User: How does a nanobody grip a surface where greasy side chains lie among charges of both signs? That is the problem posed by HesB, an Fe-S cluster assembly protein from Nocardioides.

Target: MFTLTHQAHEAVRQISSSGTTAEVPGLRISRRSDRPTFAVRRAAAPQEMDRVVEHDGARVYLAPIAALRFADSVLDVRTDQSGRLEFIVRDHDDD

Starting nanobody: ELQLVESGGGLVQAGGSLTVSCAASGFPIRSFFLGWSRQAPGKERELVAMINRKGWTLYADTVKGRFTISRDNAKNTLYLQMNSLKPEDTAMYYCAAERLGVGWSPLEDKIYWGQGTQVTVSG

Predicted structure:
Amino acid sequence: MFTLTHQAHEAVRQISSSGTTAEVPGLRISRRSDRPTFAVRRAAAPQEMDRVVEHDGARVYLAPIAALRFADSVLDVRTDQSGRLEFIVRDHDDD
Amino acid sequence: ELQLVESGGGLVQAGGSLTVSCAASGFPIRSFFLGWSRQAPGKERELVAMINRKGWTLYADTVKGRFTISRDNAKNTLYLQMNSLKPEDTAMYYCAAERLGVGWSPLEDKIYWGQGTQVTVSG
Repeated sequence: MFTLTHQAHEAVRQISSSGTTAEVPGLRISRRSDRPTFAVRRAAAPQEMDRVVEHDGARVYLAPIAALRFADSVLDVRTDQSGRLEFIVRDHDDD
Repeated sequence: ELQLVESGGGLVQAGGSLTVSCAASGFPIRSFFLGWSRQAPGKERELVAMINRKGWTLYADTVKGRFTISRDNAKNTLYLQMNSLKPEDTAMYYCAAERLGVGWSPLEDKIYWGQGTQVTVSG
């Protein structure tokens, strides 16, 4: 199951609450098929093939490769030295 | 150290079938996001199939309905069964295992690649 820490949930909820019209804003995580790097961006709505993860006003949109890769991962967020938010994803390490 | 060794490639006539395998050593494959990619001469490497820890799969449109990815955690082996092969499927086939690095990092997997097995489809 893809889940959010408390801090990530708060950050994504603010993104999701920013819509004013027919938009359904969320945080979108996607990957190009030719690169191991995942992009994280605000999105005004999910794309048709996205997996939607929604909890208490926070919406995350996972593109197909991201949905497969992060099925059991945790979204977190940290503050860097300048006070900016940085999203990260963690897998469980084996014991 | 995780090591991946592909095998089972060869020459096959169009319309035929072939299964390639990827034997892993050093770490259990159940801990990884796994996939197959291929590279034809003069072309960029392209994704063929992926399988996650829950057994969910994703296929490139060009192989959907013809190829099947599977894994055997007990044998520590990843498979790709290829049916209805076409000359366009001719390529070096690579298996890959992915996981995130430790600690805080960008959303980027660490990828371990095998050295590949050649599949040649004539006809």

Advisor: It has to cover the nonpolar patches while accommodating the charges. Here CDR1 and CDR2 meet a target helix around Leu68, while CDR3 reaches the strands carrying target Phe38 and Val89. All structures and outcomes here are predicted, not measured. Numbering runs sequentially along each chain, and each variant makes swaps in the template, the best nanobody so far.

User: Met50 in CDR2 grazes target Arg31, Ile65 and Leu68, while Leu100 in CDR3 rests on target Val89 and Arg90. Is predicted binding worse or better with M50A+L100S?

Advisor: Better, and this becomes the template. Both new residues make only light contact, and binder Phe33 gains target Ile65. Serine may suit the nearby charges of target Arg69 and Asp91, though neither swap is tested alone.

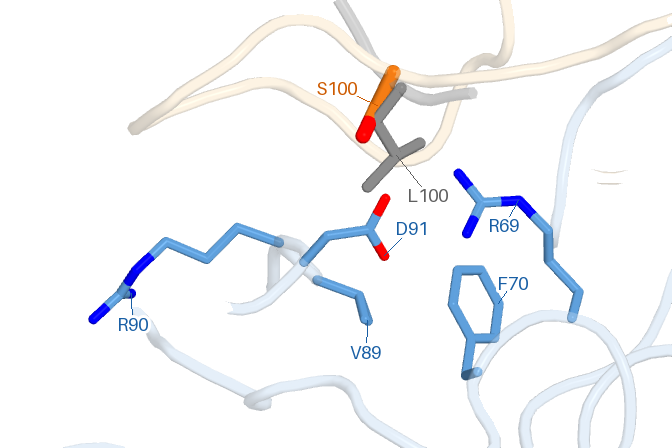
L100S near target Arg69, Val89 and Asp91, with the old side chain gray, the new one orange and target residues blue. Here and below, any dashes link polar atoms that lie close in one sampled model; the description keeps to bonds found in a majority of the models.

User: In CDR2, Arg53 skims target Asp91, His92 and Asp94, and Trp56 lies against target Ala71. How's modelled binding affected by R53H+W56V?

Advisor: Very negatively. No reliable pose emerges. Losing a positive charge near acidic residues, a broad ring, or both could be responsible.

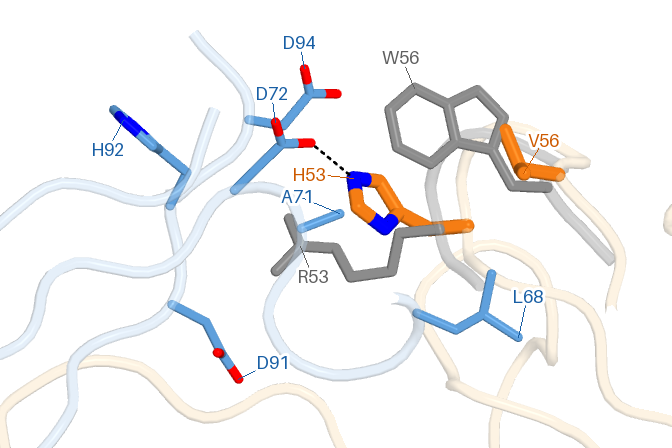
R53H+W56V with target Ala71, Asp91, His92 and Asp94.

User: Ser100 sits lightly by target Arg69. Leu107, also in CDR3, nestles among target Phe38, Val40, Phe70, Phe87, Ile88 and Val89, with a backbone hydrogen bond to Phe38. Does S100R+L107D reduce predicted binding?

Advisor: Yes, sharply, leaving no trustworthy pose. Burying aspartate in a greasy patch is probably costly, and the added arginine may repel target Arg69.

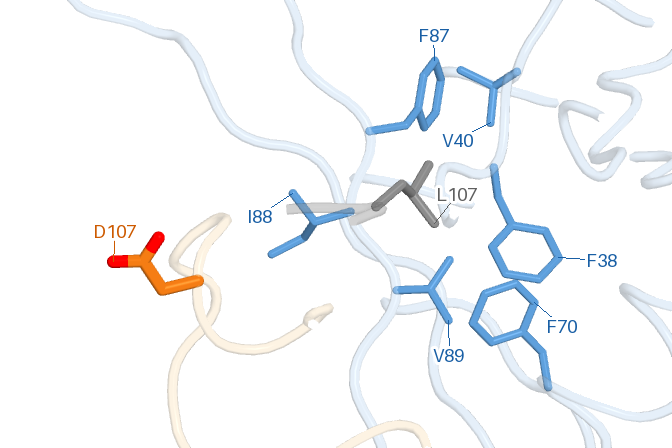
L107D overlaid on the template's pose, among target Phe38, Val40, Phe70 and Val89.

User: Trp56 covers target Ala71, and Ser105 in CDR3 brushes target Ile88 and Val89. Might the W56M+S105N variant be expected to bind more poorly?

Advisor: Yes, poorer binding is expected. Both new side chains touch only lightly. Binder Val102 and Pro106 gain contacts, but binder Trp104 leaves target Asp76 and Ile88. These mixed changes point to no single cause.

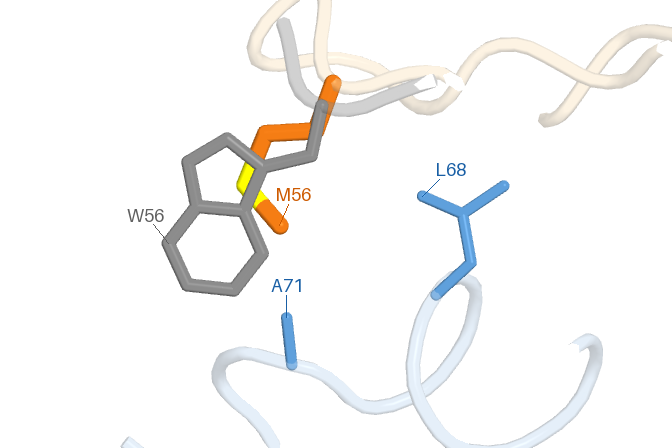
W56M beside target Leu68 and Ala71.

User: Ile51 in CDR2 just reaches target Leu68, and Ser100 skims target Arg69, Val89 and Asp91. Is computed binding worse or better with I51V+S100T?

Advisor: Worse. Val51 keeps the same faint contact, and Thr100 gains a hydrogen bond to target Asp91, so the contacts don't explain the decline.

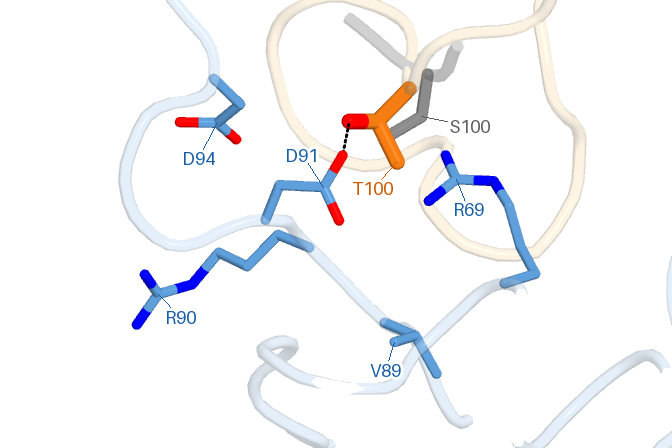
S100T beside target Arg69, Val89 and Asp91.

User: Lys54 in CDR2 grazes target Met1 and Asp72, while Trp104 in CDR3 leans on target Asp76 and Ile88. How's predicted binding affected by K54R+W104G?

Advisor: Positively, and both swaps join the template. Arg54 forms a salt bridge with target Asp72, while Gly104 makes no lasting contact. The gain may come from the charge pair, from a loop freed of a bulky ring, or from both.

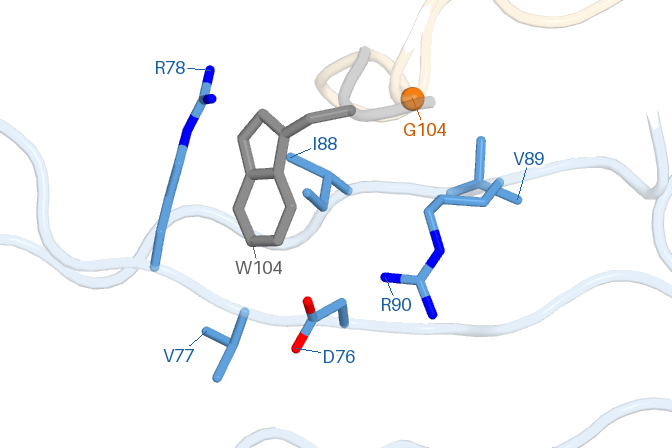
W104G near target Asp76, Arg78 and Ile88.

User: In CDR3, Glu98 forms a salt bridge with target Arg31, and Pro106 sits against target Glu86 and Ile88. Does E98K+P106E reduce modelled binding?

Advisor: Yes, greatly, and the nanobody can't be placed with confidence. Each swap plausibly brings like charges together, with lysine facing target Arg31 and glutamate facing target Glu86.

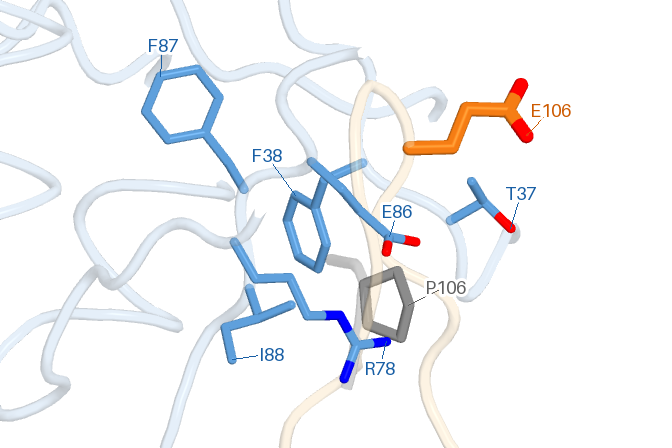
P106E overlaid on the template's pose, near target Glu86 and Ile88.

User: Arg54 pairs with target Asp72, whereas Gly101 in CDR3 has no consistent partner. Might the R54D+G101N variant be expected to bind more poorly?

Advisor: Yes, far poorer binding is expected. Asp54 hardly reaches target Asp72, Asn101 finds no partner, and binder Trp56 loses target Ala71. Repulsion between the aspartates is a likely contributor, though replacing glycine could also strain CDR3.

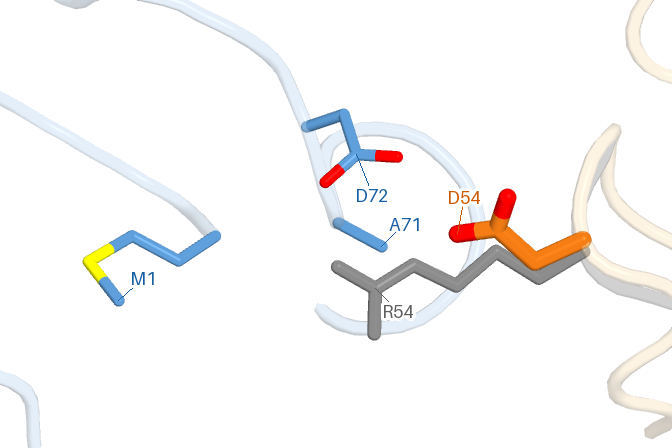
R54D near target Met1, Ala71 and Asp72.

User: Starting again from that Arg54 salt bridge, with Ser105 brushing target Phe87 and Ile88, is predicted binding worse or better with R54G+S105N?

Advisor: Neither; it's about unchanged, so the template stays. The bridge disappears, as do the Trp56 contact with target Ala71 and binder Asp109's backbone bond to target Pro36. Asn105 touches only lightly. New packing may compensate, as binder Leu47 meets target Ile65 and Pro106 meets target Phe70 and Val89.

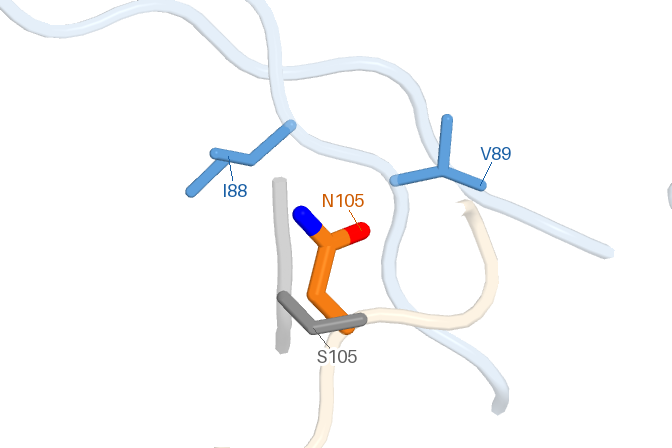
S105N beside target Ile88 and Val89.

User: Phe33 in CDR1 lies on target Ile65, Leu68 and Arg69, and Arg54 pairs with target Asp72. How's computed binding affected by F33L+R54K?

Advisor: It isn't, really, and neither swap is kept. Leu33 covers the same helix residues, Lys54 keeps the bridge, and binder Trp56 and Leu58 gain target Leu68. Each replacement seems to preserve the relevant chemistry.

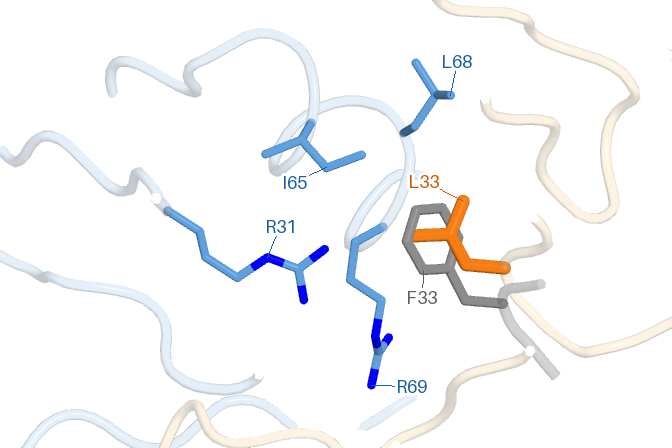
F33L against target Ile65, Leu68 and Arg69.

User: With Phe33 on that helix and Trp56 on target Ala71, does F33L+W56N reduce predicted binding?

Advisor: No, it roughly holds, and the template stays. Leu33 contacts target Leu68 and Arg69, Asn56 grazes that leucine, and framework Leu47 gains a backbone hydrogen bond to target Ser33. The ring at binder position 56 appears dispensable in this setting.

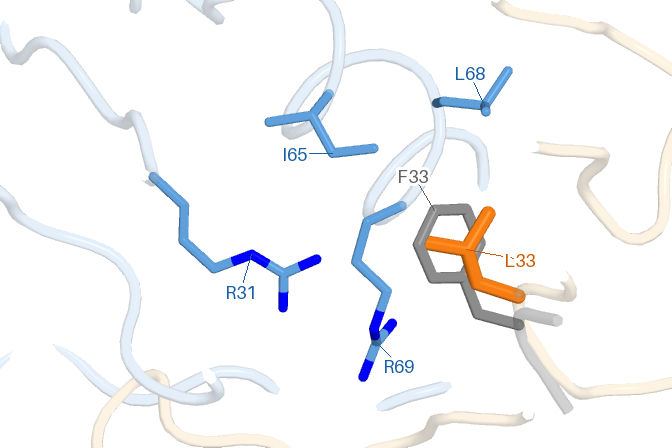
F33L with target Arg31, Ile65, Leu68 and Arg69.

User: Gly104 has no stable contact, while Leu107 sits among target Phe38, Val40, Phe70 and Val89. Might the G104W+L107Y variant be expected to bind more poorly?

Advisor: Yes, it should bind less well. Trp104 spreads over target Asp76, Val77, Arg78 and Ile88, but Tyr107 only skims target Phe38 and Ile88. The backbone bonds to target Phe38 and Pro36 vanish, suggesting that the bulkier loop can't seat as before.

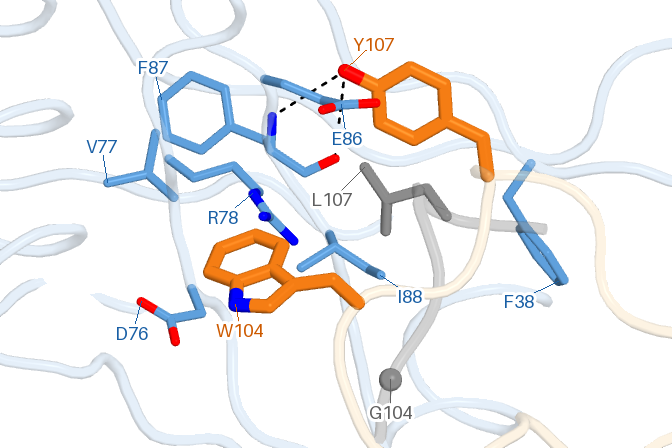
G104W+L107Y near target Phe38, Asp76, Arg78 and Ile88.

User: Phe33 contacts target Ile65, Leu68 and Arg69, and Gly104 remains free. Is modelled binding worse or better with F33Y+G104T?

Advisor: Much worse. Tyr33 loses target Ile65, Thr104 grazes target Glu86, and Leu107 gains target Ile88. The tyrosine hydroxyl may be awkward to bury, but these modest contact changes don't explain so large a drop.

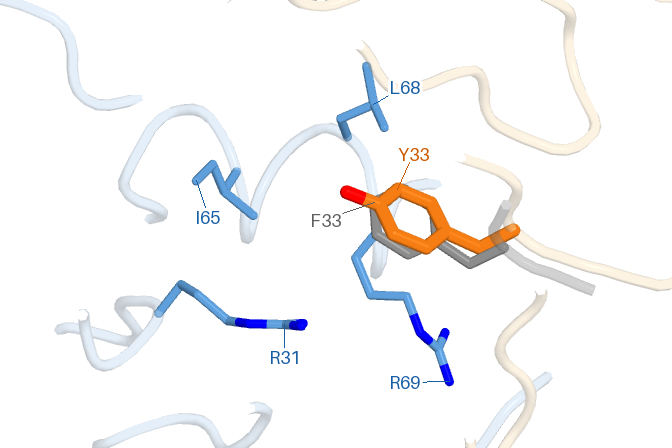
F33Y beside target Ile65, Leu68 and Arg69.

User: Gly104 lacks a partner, and Leu107 holds the greasy patch and the backbone of target Phe38. How's predicted binding affected by G104I+L107N?

Advisor: Hardly at all, so the template stands. Ile104 brushes target Ile88 and Val89, Asn107 has no lasting contact, and hydrogen bonds to target Asp91 and Pro36 are lost. The contacts don't explain this tolerance. The pose shifts, however, so it is no evidence that asparagine fits leucine's place.

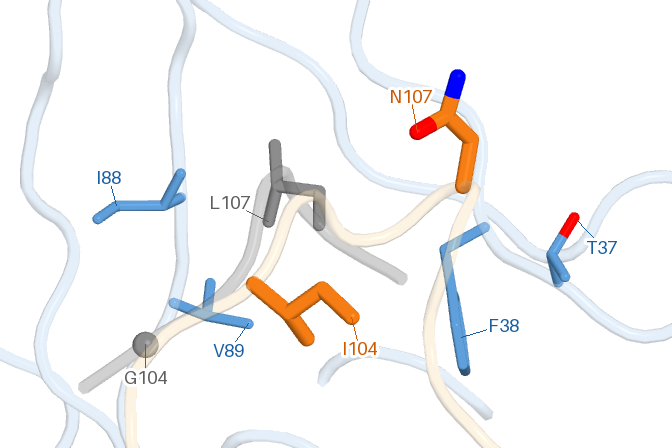
G104I+L107N near target Phe38, Ile88 and Val89, with the template overlaid on the new pose.

User: In this template, Ser100 hydrogen-bonds to target Asp91 through both backbone and side chain, and Ser105 skims target Phe87 and Ile88. Does S100L+S105I reduce computed binding?

Advisor: Yes, it does. Leu100 presses against target Asp91 without those bonds, and Ile105 makes only glancing contacts. Trading a hydroxyl for hydrocarbon beside a carboxylate is a plausible cost, though either swap could contribute.

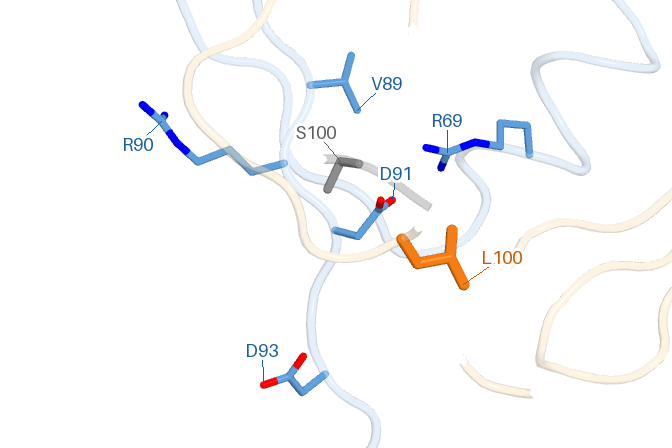
S100L near target Arg69, Val89 and Asp91.

User: Gly104 is still free, and Ser105 only grazes target Phe87 and Ile88. Might the G104Y+S105V variant be expected to bind more poorly?

Advisor: Yes, weaker binding is expected. Tyr104 meets target Arg78 and Ile88, while Val105 meets target Val40 and Phe87 and bonds to the latter's backbone. Yet Asp109 loses its backbone bond to target Pro36, so the added contacts may come at the expense of the loop's fit.

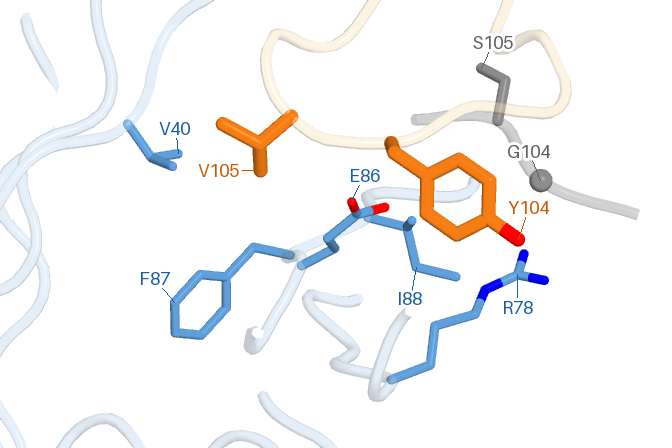
G104Y+S105V near target Val40, Arg78, Phe87 and Ile88, with the template overlaid on the new pose.

User: Phe33 rests on target Ile65, Leu68 and Arg69, while Ala50 scarcely reaches that leucine. Is predicted binding worse or better with F33L+A50M?

Advisor: Better, making this the template. Leu33 keeps target Leu68 and Arg69, and the restored Met50 joins binder Leu47 on target Ile65. Trp56 gains target Arg51, and Leu58 gains target Leu68. Since earlier F33L variants are neutral, the smaller leucine and longer methionine may work as a pair.

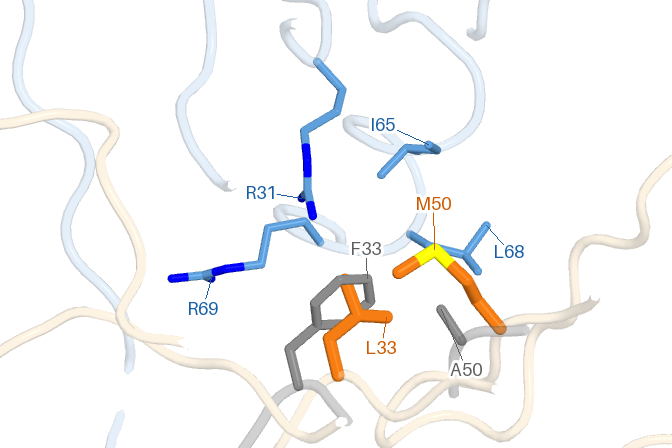
F33L+A50M beside target Ile65, Leu68 and Arg69.

User: Trp56 now lies against target Arg51 and Ala71, and Ile111 in CDR3 against target Pro36. How's modelled binding affected by W56R+I111E?

Advisor: Very negatively, with no dependable pose. Arginine may repel target Arg51, and glutamate would be a poor cover for the nonpolar ring of target Pro36.

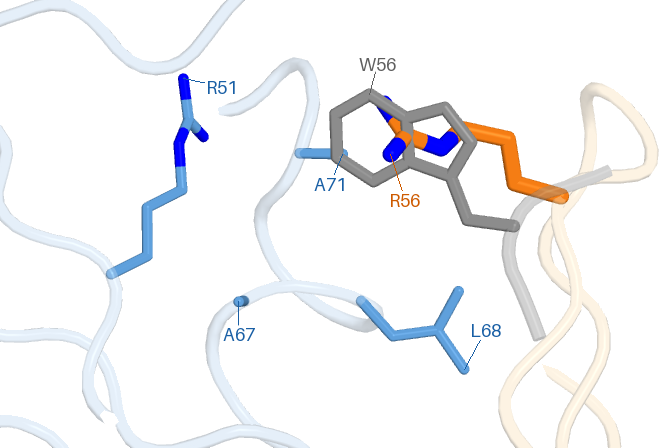
W56R near target Arg51, Leu68 and Ala71.

User: Which design comes out best overall?

Advisor: The one carrying F33L+K54R+L100S+W104G relative to the start. It is predicted to bind far better than the starting nanobody, and its interface is modelled with confidence.

Final nanobody: ELQLVESGGGLVQAGGSLTVSCAASGFPIRSFLLGWSRQAPGKERELVAMINRRGWTLYADTVKGRFTISRDNAKNTLYLQMNSLKPEDTAMYYCAAERSGVGGSPLEDKIYWGQGTQVTVSG

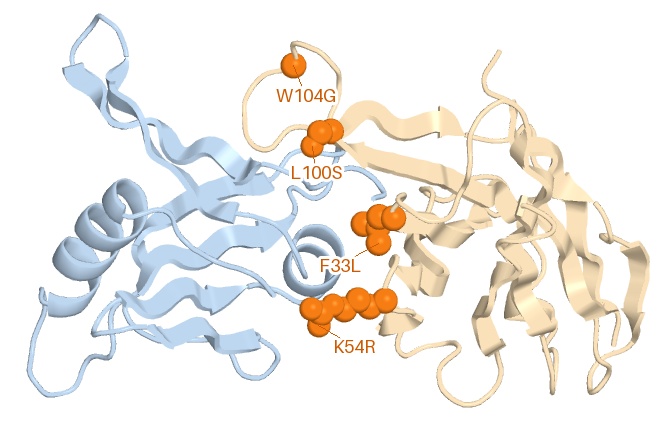
The whole final complex, with the target pale blue, the binder pale orange and side chains that differ from the start as orange spheres.

User: So what does this target want from a binder?

Advisor: The predictions favor nonpolar packing bordered by matched charges, though paired swaps leave individual contributions uncertain. Binder Leu33, Leu47, Met50 and Leu58 cover the target helix around Ile65 and Leu68, with binder Trp56 alongside and Asn52 bonding to the helix backbone. Binder Leu107 fills the patch around target Phe38, flanked by binder Pro106 and Ile111, while the backbones of Leu107 and Asp109 bond to target Phe38 and Pro36.

Around that core, binder Glu98 and Asp109 pair with target Arg31 and Arg69, and binder Arg53 and Arg54 with target Asp94 and Asp72. The best design also keeps a small, polar serine at binder position 100, bonding to target Arg69 and Asp91, and glycine at 104.

The predictions argue against facing a target charge with a like one, putting acids on nonpolar patches, or loading binder positions 104 and 107 with aromatic rings. Extra contacts alone are no sign of stronger predicted binding.